The target was a transcription factor zinc-finger domain-containing protein from Planctomycetota.

Target sequence: MNHDHEQDADQGAFASLPPHAPPSGPLHSIAICPICGGGLCGIRICTGDDPTEPLTDRGFVMCDECEAVWMQPDVQTEHRYVDAQNSACPVCQAGLWTASRWADRADVQRLGWSDRIDASLDGESGC

Starting antibody Fv: VH: QVQLQESGPGLVKPSETLSLTCTVSGFSLTSYSVHWVRQAPGKGLEWLGVIHSRGHTNYNTPFTSRLTISVDTSKNQFSLKLSSVTAADTAVYYCARMERDALDHWGQGTLVTVSS VL: EIVLTQSPDFQSVTPKEKVTITCRASQSVFSSLHWYQQKPDQSPKLLIKHASTLESGIPSRFSGSGSGTDFTLTINSLEAEDAATYYCQQHQMLPVTFGQGTKLEIK

Predicted structure:
Amino acid sequence: MNHDHEQDADQGAFASLPPHAPPSGPLHSIAICPICGGGLCGIRICTGDDPTEPLTDRGFVMCDECEAVWMQPDVQTEHRYVDAQNSACPVCQAGLWTASRWADRADVQRLGWSDRIDASLDGESGC
Amino acid sequence: QVQLQESGPGLVKPSETLSLTCTVSGFSLTSYSVHWVRQAPGKGLEWLGVIHSRGHTNYNTPFTSRLTISVDTSKNQFSLKLSSVTAADTAVYYCARMERDALDHWGQGTLVTVSS
Amino acid sequence: EIVLTQSPDFQSVTPKEKVTITCRASQSVFSSLHWYQQKPDQSPKLLIKHASTLESGIPSRFSGSGSGTDFTLTINSLEAEDAATYYCQQHQMLPVTFGQGTKLEIK
Repeated sequence: MNHDHEQDADQGAFASLPPHAPPSGPLHSIAICPICGGGLCGIRICTGDDPTEPLTDRGFVMCDECEAVWMQPDVQTEHRYVDAQNSACPVCQAGLWTASRWADRADVQRLGWSDRIDASLDGESGC
Repeated sequence: QVQLQESGPGLVKPSETLSLTCTVSGFSLTSYSVHWVRQAPGKGLEWLGVIHSRGHTNYNTPFTSRLTISVDTSKNQFSLKLSSVTAADTAVYYCARMERDALDHWGQGTLVTVSS
Repeated sequence: EIVLTQSPDFQSVTPKEKVTITCRASQSVFSSLHWYQQKPDQSPKLLIKHASTLESGIPSRFSGSGSGTDFTLTINSLEAEDAATYYCQQHQMLPVTFGQGTKLEIK
């Protein structure tokens, strides 16, 4: 129940975020979510407690609607979920929204996942 | 707290359009989808469809030609329209919130009878 | 689409007995299998999500197990208030589907 404990719950359906905020949706996505049928399975990069060493190789995929999670880019495999009440980054276990971000193109290249992106699903980015 | 409430006419004539509203409160429409499920008297549960937060819809195959689901975010309302109804469409109609992949909160349901 | 087949369709049970209900999926749903209870004239109520996670407020006598295609709902010591129809549901893929239901009645 995200709305019980989190400030970043939106103010209603289709509410827009401030234009200058960090991207609220995926920049690069694998597919439309095979689980819920409506979300984007976007690539995230863990920025946890030691962001300089392990995080350049620590990606995961998350649907931006149902929050199904894959630790690799094949979304036809088994998924898991983060806890809605205490959302944690599946790599480092710190806060999901503070210890990870939507991956940009450089992140995707470092992960070696560039061939897995459906470019027709790309979000807009300032970089 | 999370609430969903279905409303609409309880009686609809054959060949007409069944029209229902689900009024919701206590959760963000951008974080959850609302699904429609029906249950014919004495029968099991049948998923009808969903509208996603991005506005995309998915409908169960038997209903793709007759079903329209929409949302009015200014009123916190979801709408269901089912055209060309027959007696086979007599059922209790539920709206329910989906968290992840499970329907965690359901409305009370509203019976719609299709009869002359 | 994924067909869910429950067994049995109906069971007459005695209070304090252990009751098991099964749900078989026509293809793997991994852990995307949920259980609902529906009492007469009431809305369905989520009992168990993701095969084995008990929903908040649900008594601990209810448990779920399984993954892939074979799932079980267990009521370890049946109480009279547990007389209801039980449904499994998957959302591994659209369309969302439910089992046909299992009706439990008290002897």

Nothing here was measured at the bench: all structures and all changes in binding were predicted by a model.

The first design carried H:R54L in CDR-H2 (H: and L: mark the binder's heavy and light chains, target residues have no prefix, and each chain is numbered sequentially). The starting Fv could not be placed reliably on the target, so the arginine had no known partners. Incorporating H:R54L was predicted to reduce affinity. The variant's placement was also uncertain, leaving no contacts to explain the cost of trading a charged side chain for a hydrophobic one. The start remained the best design so far.

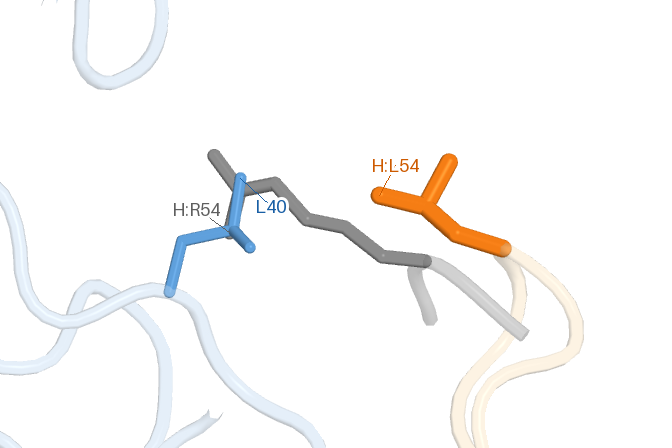
H:R54L near target L40, with the old binder laid onto the new pose and the old side chain in gray, the new in orange and target residues in blue. Only one of the repeated predictions is pictured each time, with dashes for its possible hydrogen bonds; a bond that most other predictions lack is treated as absent in the text.

The second design put an imidazole in place of a small hydroxyl side chain in CDR-H1 with H:T30H. What the threonine touched was likewise unknown. Checked in silico, the replacement looked like a wash. No dependable binding mode emerged, so the structure said little about this position, and the threonine stayed.

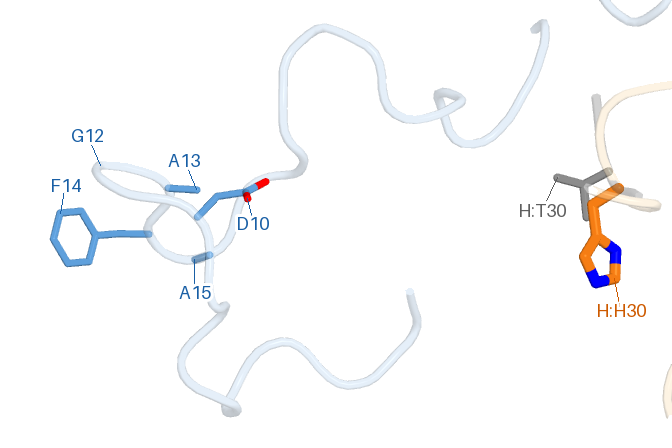
H:T30H, shown with target D10, G12, A13, F14 and A15.

The third design made H:R100Y in CDR-H3, exchanging an arginine of undetermined contacts for a neutral aromatic residue. Weaker binding to the target was computed for this replacement. The complex remained unresolved, so any role for the lost charge was conjecture. The arginine was retained.

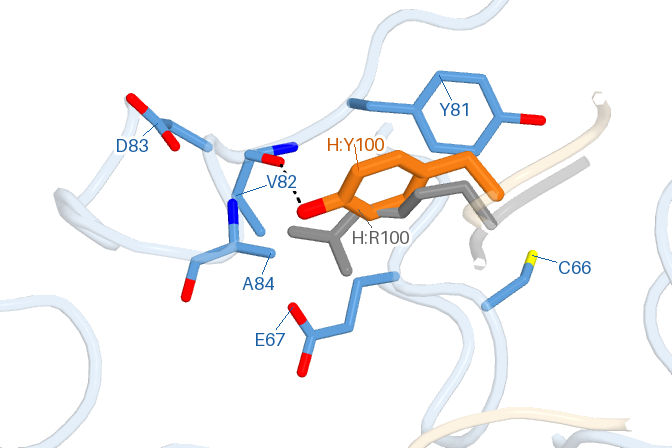
H:R100Y, shown with target C66, E67 and Y81 through A84.

The fourth design introduced H:M98R at the base of CDR-H3, where the methionine had no assignable partners. When it entered the starting sequence, predicted binding improved greatly. The Fv now took a well-defined position, with H:R98 resting against C36. Arginine offers a long aliphatic stem, as methionine does, but adds a positive, hydrogen-bonding tip, which plausibly suited this acidic target. This became the best design so far.

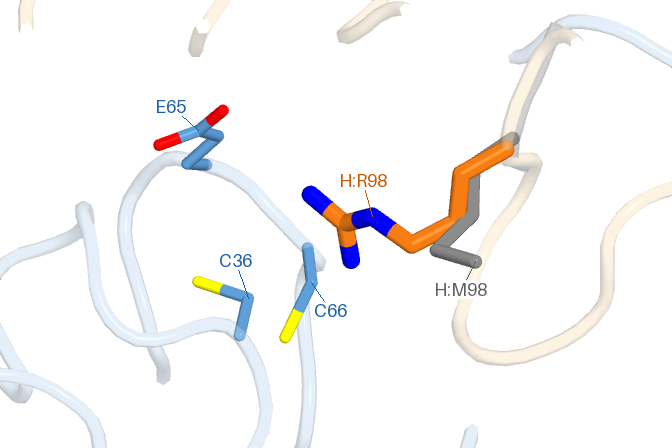
H:M98R, shown with target C36, E65 and C66.

On that background, the fifth design tried H:R100W. The CDR-H3 arginine lay against Y81 and A84 and hydrogen-bonded to the backbone of V82. Introducing tryptophan sharply decreased the modelled affinity, and the Fv no longer had a trustworthy placement. Together with the earlier tyrosine, this suggested that a rigid aromatic ring could not supply the reach, charge or hydrogen bonding of arginine here. The replacement was dropped.

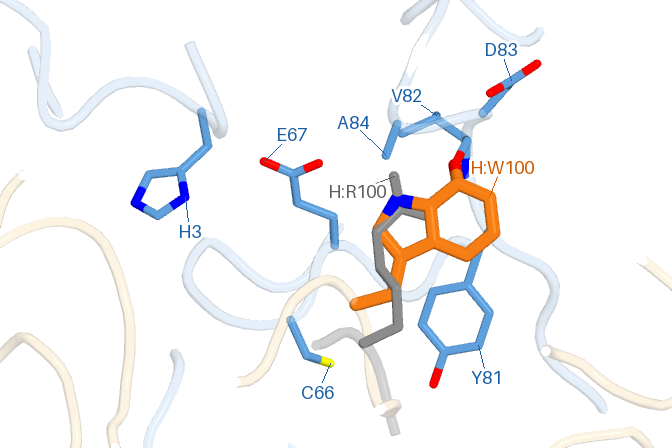
H:R100W, shown with target residues including C66, E67, Y81, V82 and A84.

The sixth design moved to CDR-L1 with L:F30V, replacing a phenylalanine that leaned on T77 and E78. Once valine was in the sequence, affinity was expected to be much lower. The model could not settle on a binding mode for the variant. A short, branched side chain probably failed to reach the surface that the ring had covered, and the phenylalanine was kept.

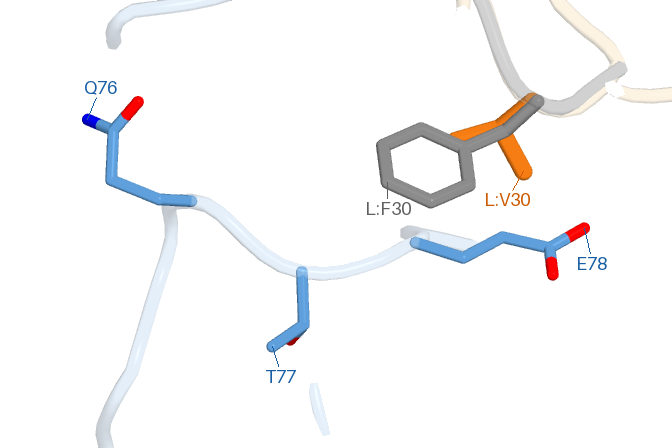
L:F30V near target Q76, T77 and E78, with the variant laid onto the earlier design's pose.

The seventh design, L:F30H, put a smaller, polar ring at the same contact with T77 and E78. Incorporating it was predicted to reduce affinity, though less severely than valine. The histidine still met E78 but no longer T77. Elsewhere, H:R100 gained contact with E67 and L:H91 with C36, without making up the difference. Both results at this position were consistent with a need for a broad, flat side chain, which histidine only partly met. Phenylalanine again stayed.

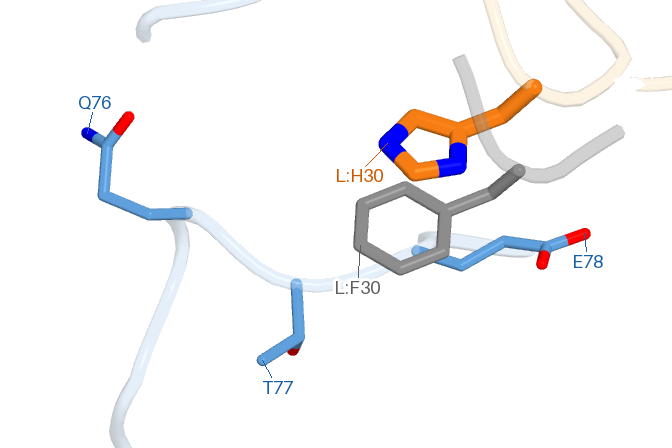
L:F30H, shown with target Q76, T77 and E78.

The eighth design made H:H56R in CDR-H2, where the histidine only grazed G37 and G38. Checked in silico, this looked like an upgrade. The arginine reached I32, so its greater length probably turned a marginal contact into a useful one, and its charge may have helped against an acidic protein. H:H56R joined H:M98R in the best design so far.

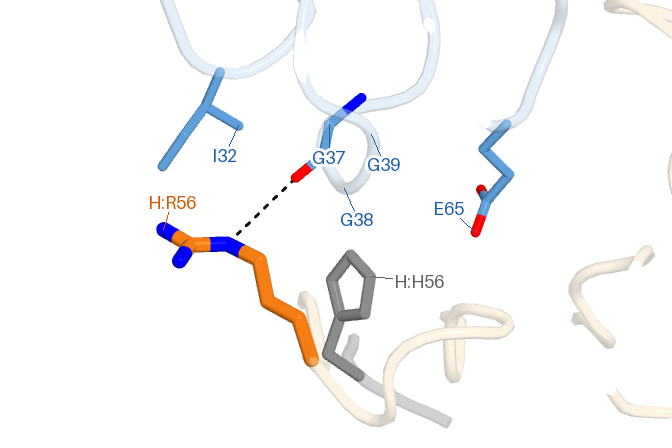
H:H56R, shown with target I32, G37, G38, G39 and E65.

The ninth design carried H:R54N. By now this CDR-H2 arginine sat against L40 and formed a salt bridge with D64. Tighter binding to the target was computed for the replacement. The pose shifted, and the asparagine hydrogen-bonded to the backbone of G38 and settled against E65, with hydrogen bonding there that also involved the main chain. H:R56 came to rest on G38, while H:N58 gained a hydrogen bond to the G37 backbone and H:R98 one to Y81. In exchange, E65 lost its hydrogen bond and packing with H:H52 and its salt bridge with H:R98. A compact amide seemed to permit a closer polar fit than arginine, using groups that leucine lacked, although the gain may have been spread across the rearranged interface. The replacement was carried forward.

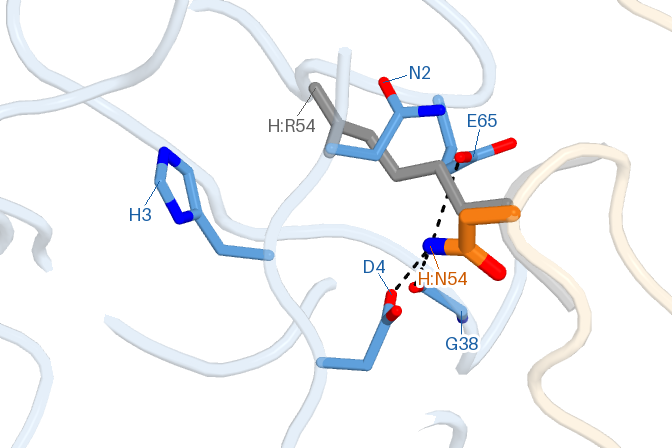
H:R54N near target G38, E65 and N2 through D4, with the old binder laid onto the new pose.

The tenth design tested L:H91Y in CDR-L3, where the histidine hydrogen-bonded to the backbone of I35. When tyrosine was introduced into the best design so far, predicted binding declined steeply. The new ring pressed on C36, and the bond to I35 was gone. So were the hydrogen bonds from H:R98 to Y81 and from H:D101 to target H79 and Y81. The larger side chain may have crowded the site and disturbed the neighbouring CDR-H3. Histidine was retained.

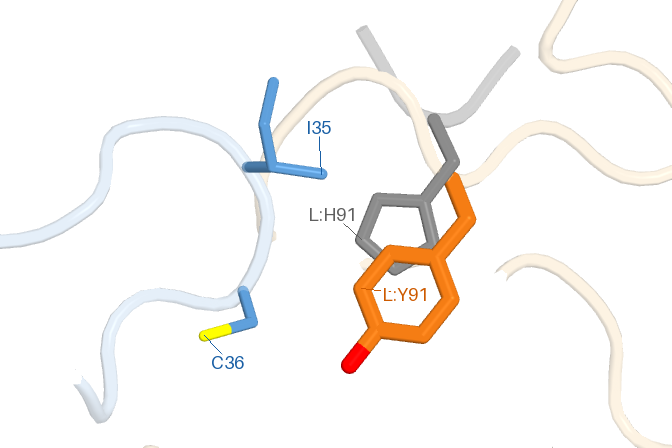
L:H91Y, shown with target I35 and C36.

The eleventh design, H:N54D, kept the shape of the CDR-H2 residue that engaged G38 and E65 but gave it a negative charge. Introducing aspartate greatly decreased the modelled affinity. It made no lasting contact with the target. The likely reason was that a carboxylate cannot donate hydrogen bonds as an amide does, and would also be repelled by E65. Asparagine stayed.

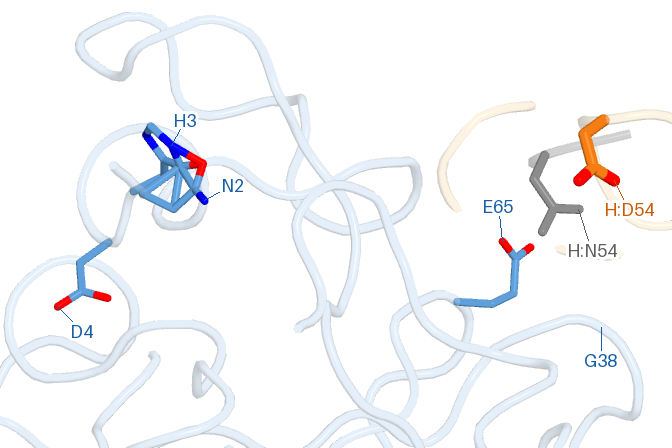
H:N54D, shown with target G38, E65 and N2 through D4.

The twelfth design made H:N58H, further along CDR-H2, where the asparagine lay against G37 and hydrogen-bonded to its backbone. With histidine in the sequence, affinity was expected to be lower. The ring found no consistent partner, and H:H52 also lost its contact with G37. The bulkier imidazole probably could not match the amide's geometry so close to the target's main chain. The replacement was set aside.

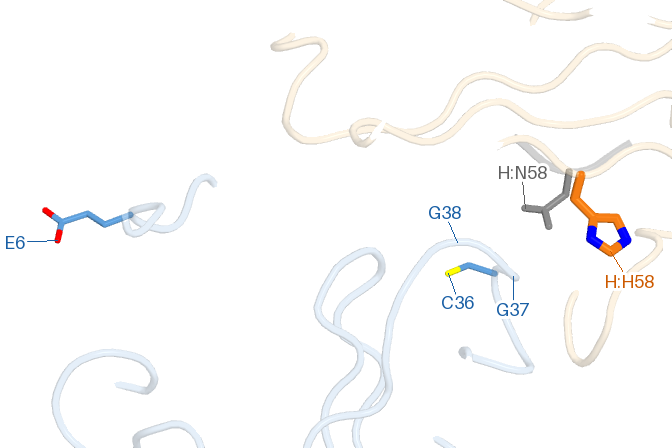
H:N58H, shown with target E6, C36, G37 and G38.

The thirteenth design introduced L:Q92V in CDR-L3, at a glutamine that only brushed target P34, I35 and H79. Incorporating valine was predicted to reduce affinity by a large margin. It brushed the same residues, but the pose moved and H:N54 lost its hydrogen bonding and packing with E65. The local contacts did not explain this, though a β-branched residue might have altered the loop and tilted the Fv. Glutamine was kept.

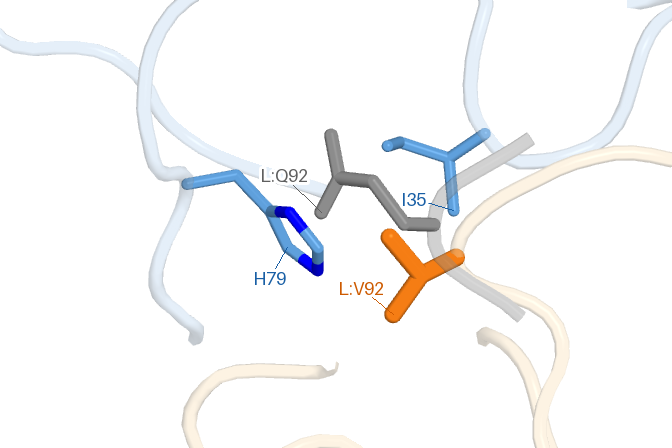
L:Q92V, shown with target I35 and H79.

The fourteenth design, L:S31G, removed a CDR-L1 side chain that made only glancing contact with E78. Checked in silico, binding looked about the same. Glycine was similarly peripheral, suggesting that the serine hydroxyl contributed little. The replacement was not adopted.

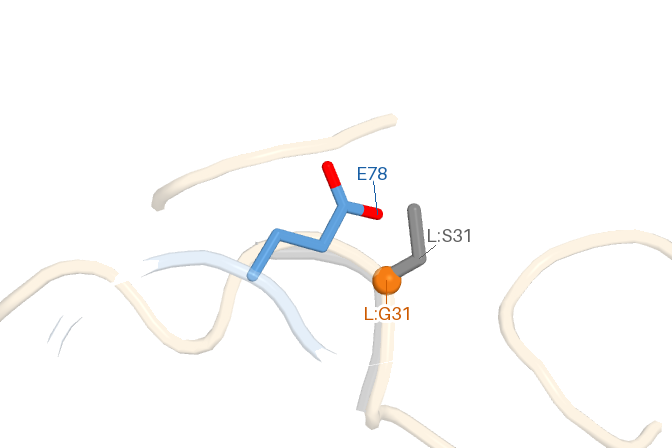
L:S31G, shown with target E78.

The best design overall was the ninth, combining H:M98R, H:H56R and H:R54N. It was predicted to bind far better than the start, through a confidently modelled interface.

Final sequence: VH: QVQLQESGPGLVKPSETLSLTCTVSGFSLTSYSVHWVRQAPGKGLEWLGVIHSNGRTNYNTPFTSRLTISVDTSKNQFSLKLSSVTAADTAVYYCARRERDALDHWGQGTLVTVSS VL: EIVLTQSPDFQSVTPKEKVTITCRASQSVFSSLHWYQQKPDQSPKLLIKHASTLESGIPSRFSGSGSGTDFTLTINSLEAEDAATYYCQQHQMLPVTFGQGTKLEIK

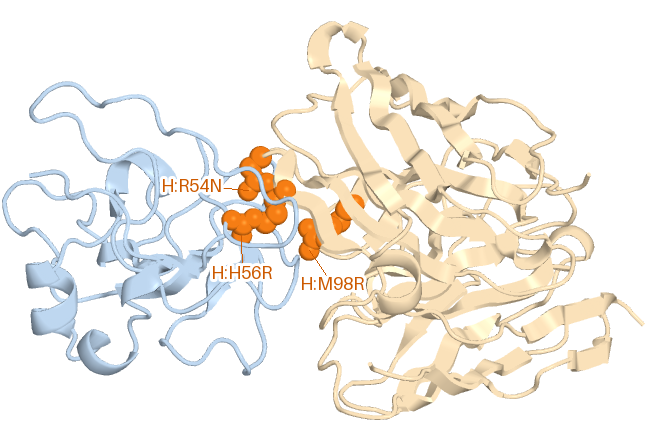
The whole final complex, with the target in pale blue, the binder in pale orange and the side chains from H:R54N, H:H56R and H:M98R as orange spheres.

Taken together, the predictions favored a binder that hydrogen-bonded to the exposed backbone of the target's loops. Along I35 to G38, that meant histidines at L:H91 and H:H52 and small, neutral amides at H:N54 and H:N58, with the long side chain of H:R56 beside G38 and the hydrophobic L:L94 against C36. H:N54 and H:S53 also held E65. The roles of H:H52, H:S53 and L:L94 rested on the structure alone, since none was varied.

Along T77 to A84, the predictions favored arginine at H:R98, which gave the largest gain and ended up bonded to Y81, and at H:R100, which reached the backbone of Y81 and V82. They also favored a full aromatic ring at L:F30 over T77 and E78. H:D101, bonded to target H79 and Y81, and L:H50, resting on Y81, completed this patch but were not varied.

The changes to avoid, by these predictions, were leucine or an acid in place of H:N54, aromatics in place of H:R100, larger side chains at H:N58 and L:H91, and smaller ones at L:F30. Light contact did not guarantee freedom to substitute: L:S31 tolerated glycine, whereas valine in place of L:Q92 carried a large computed cost.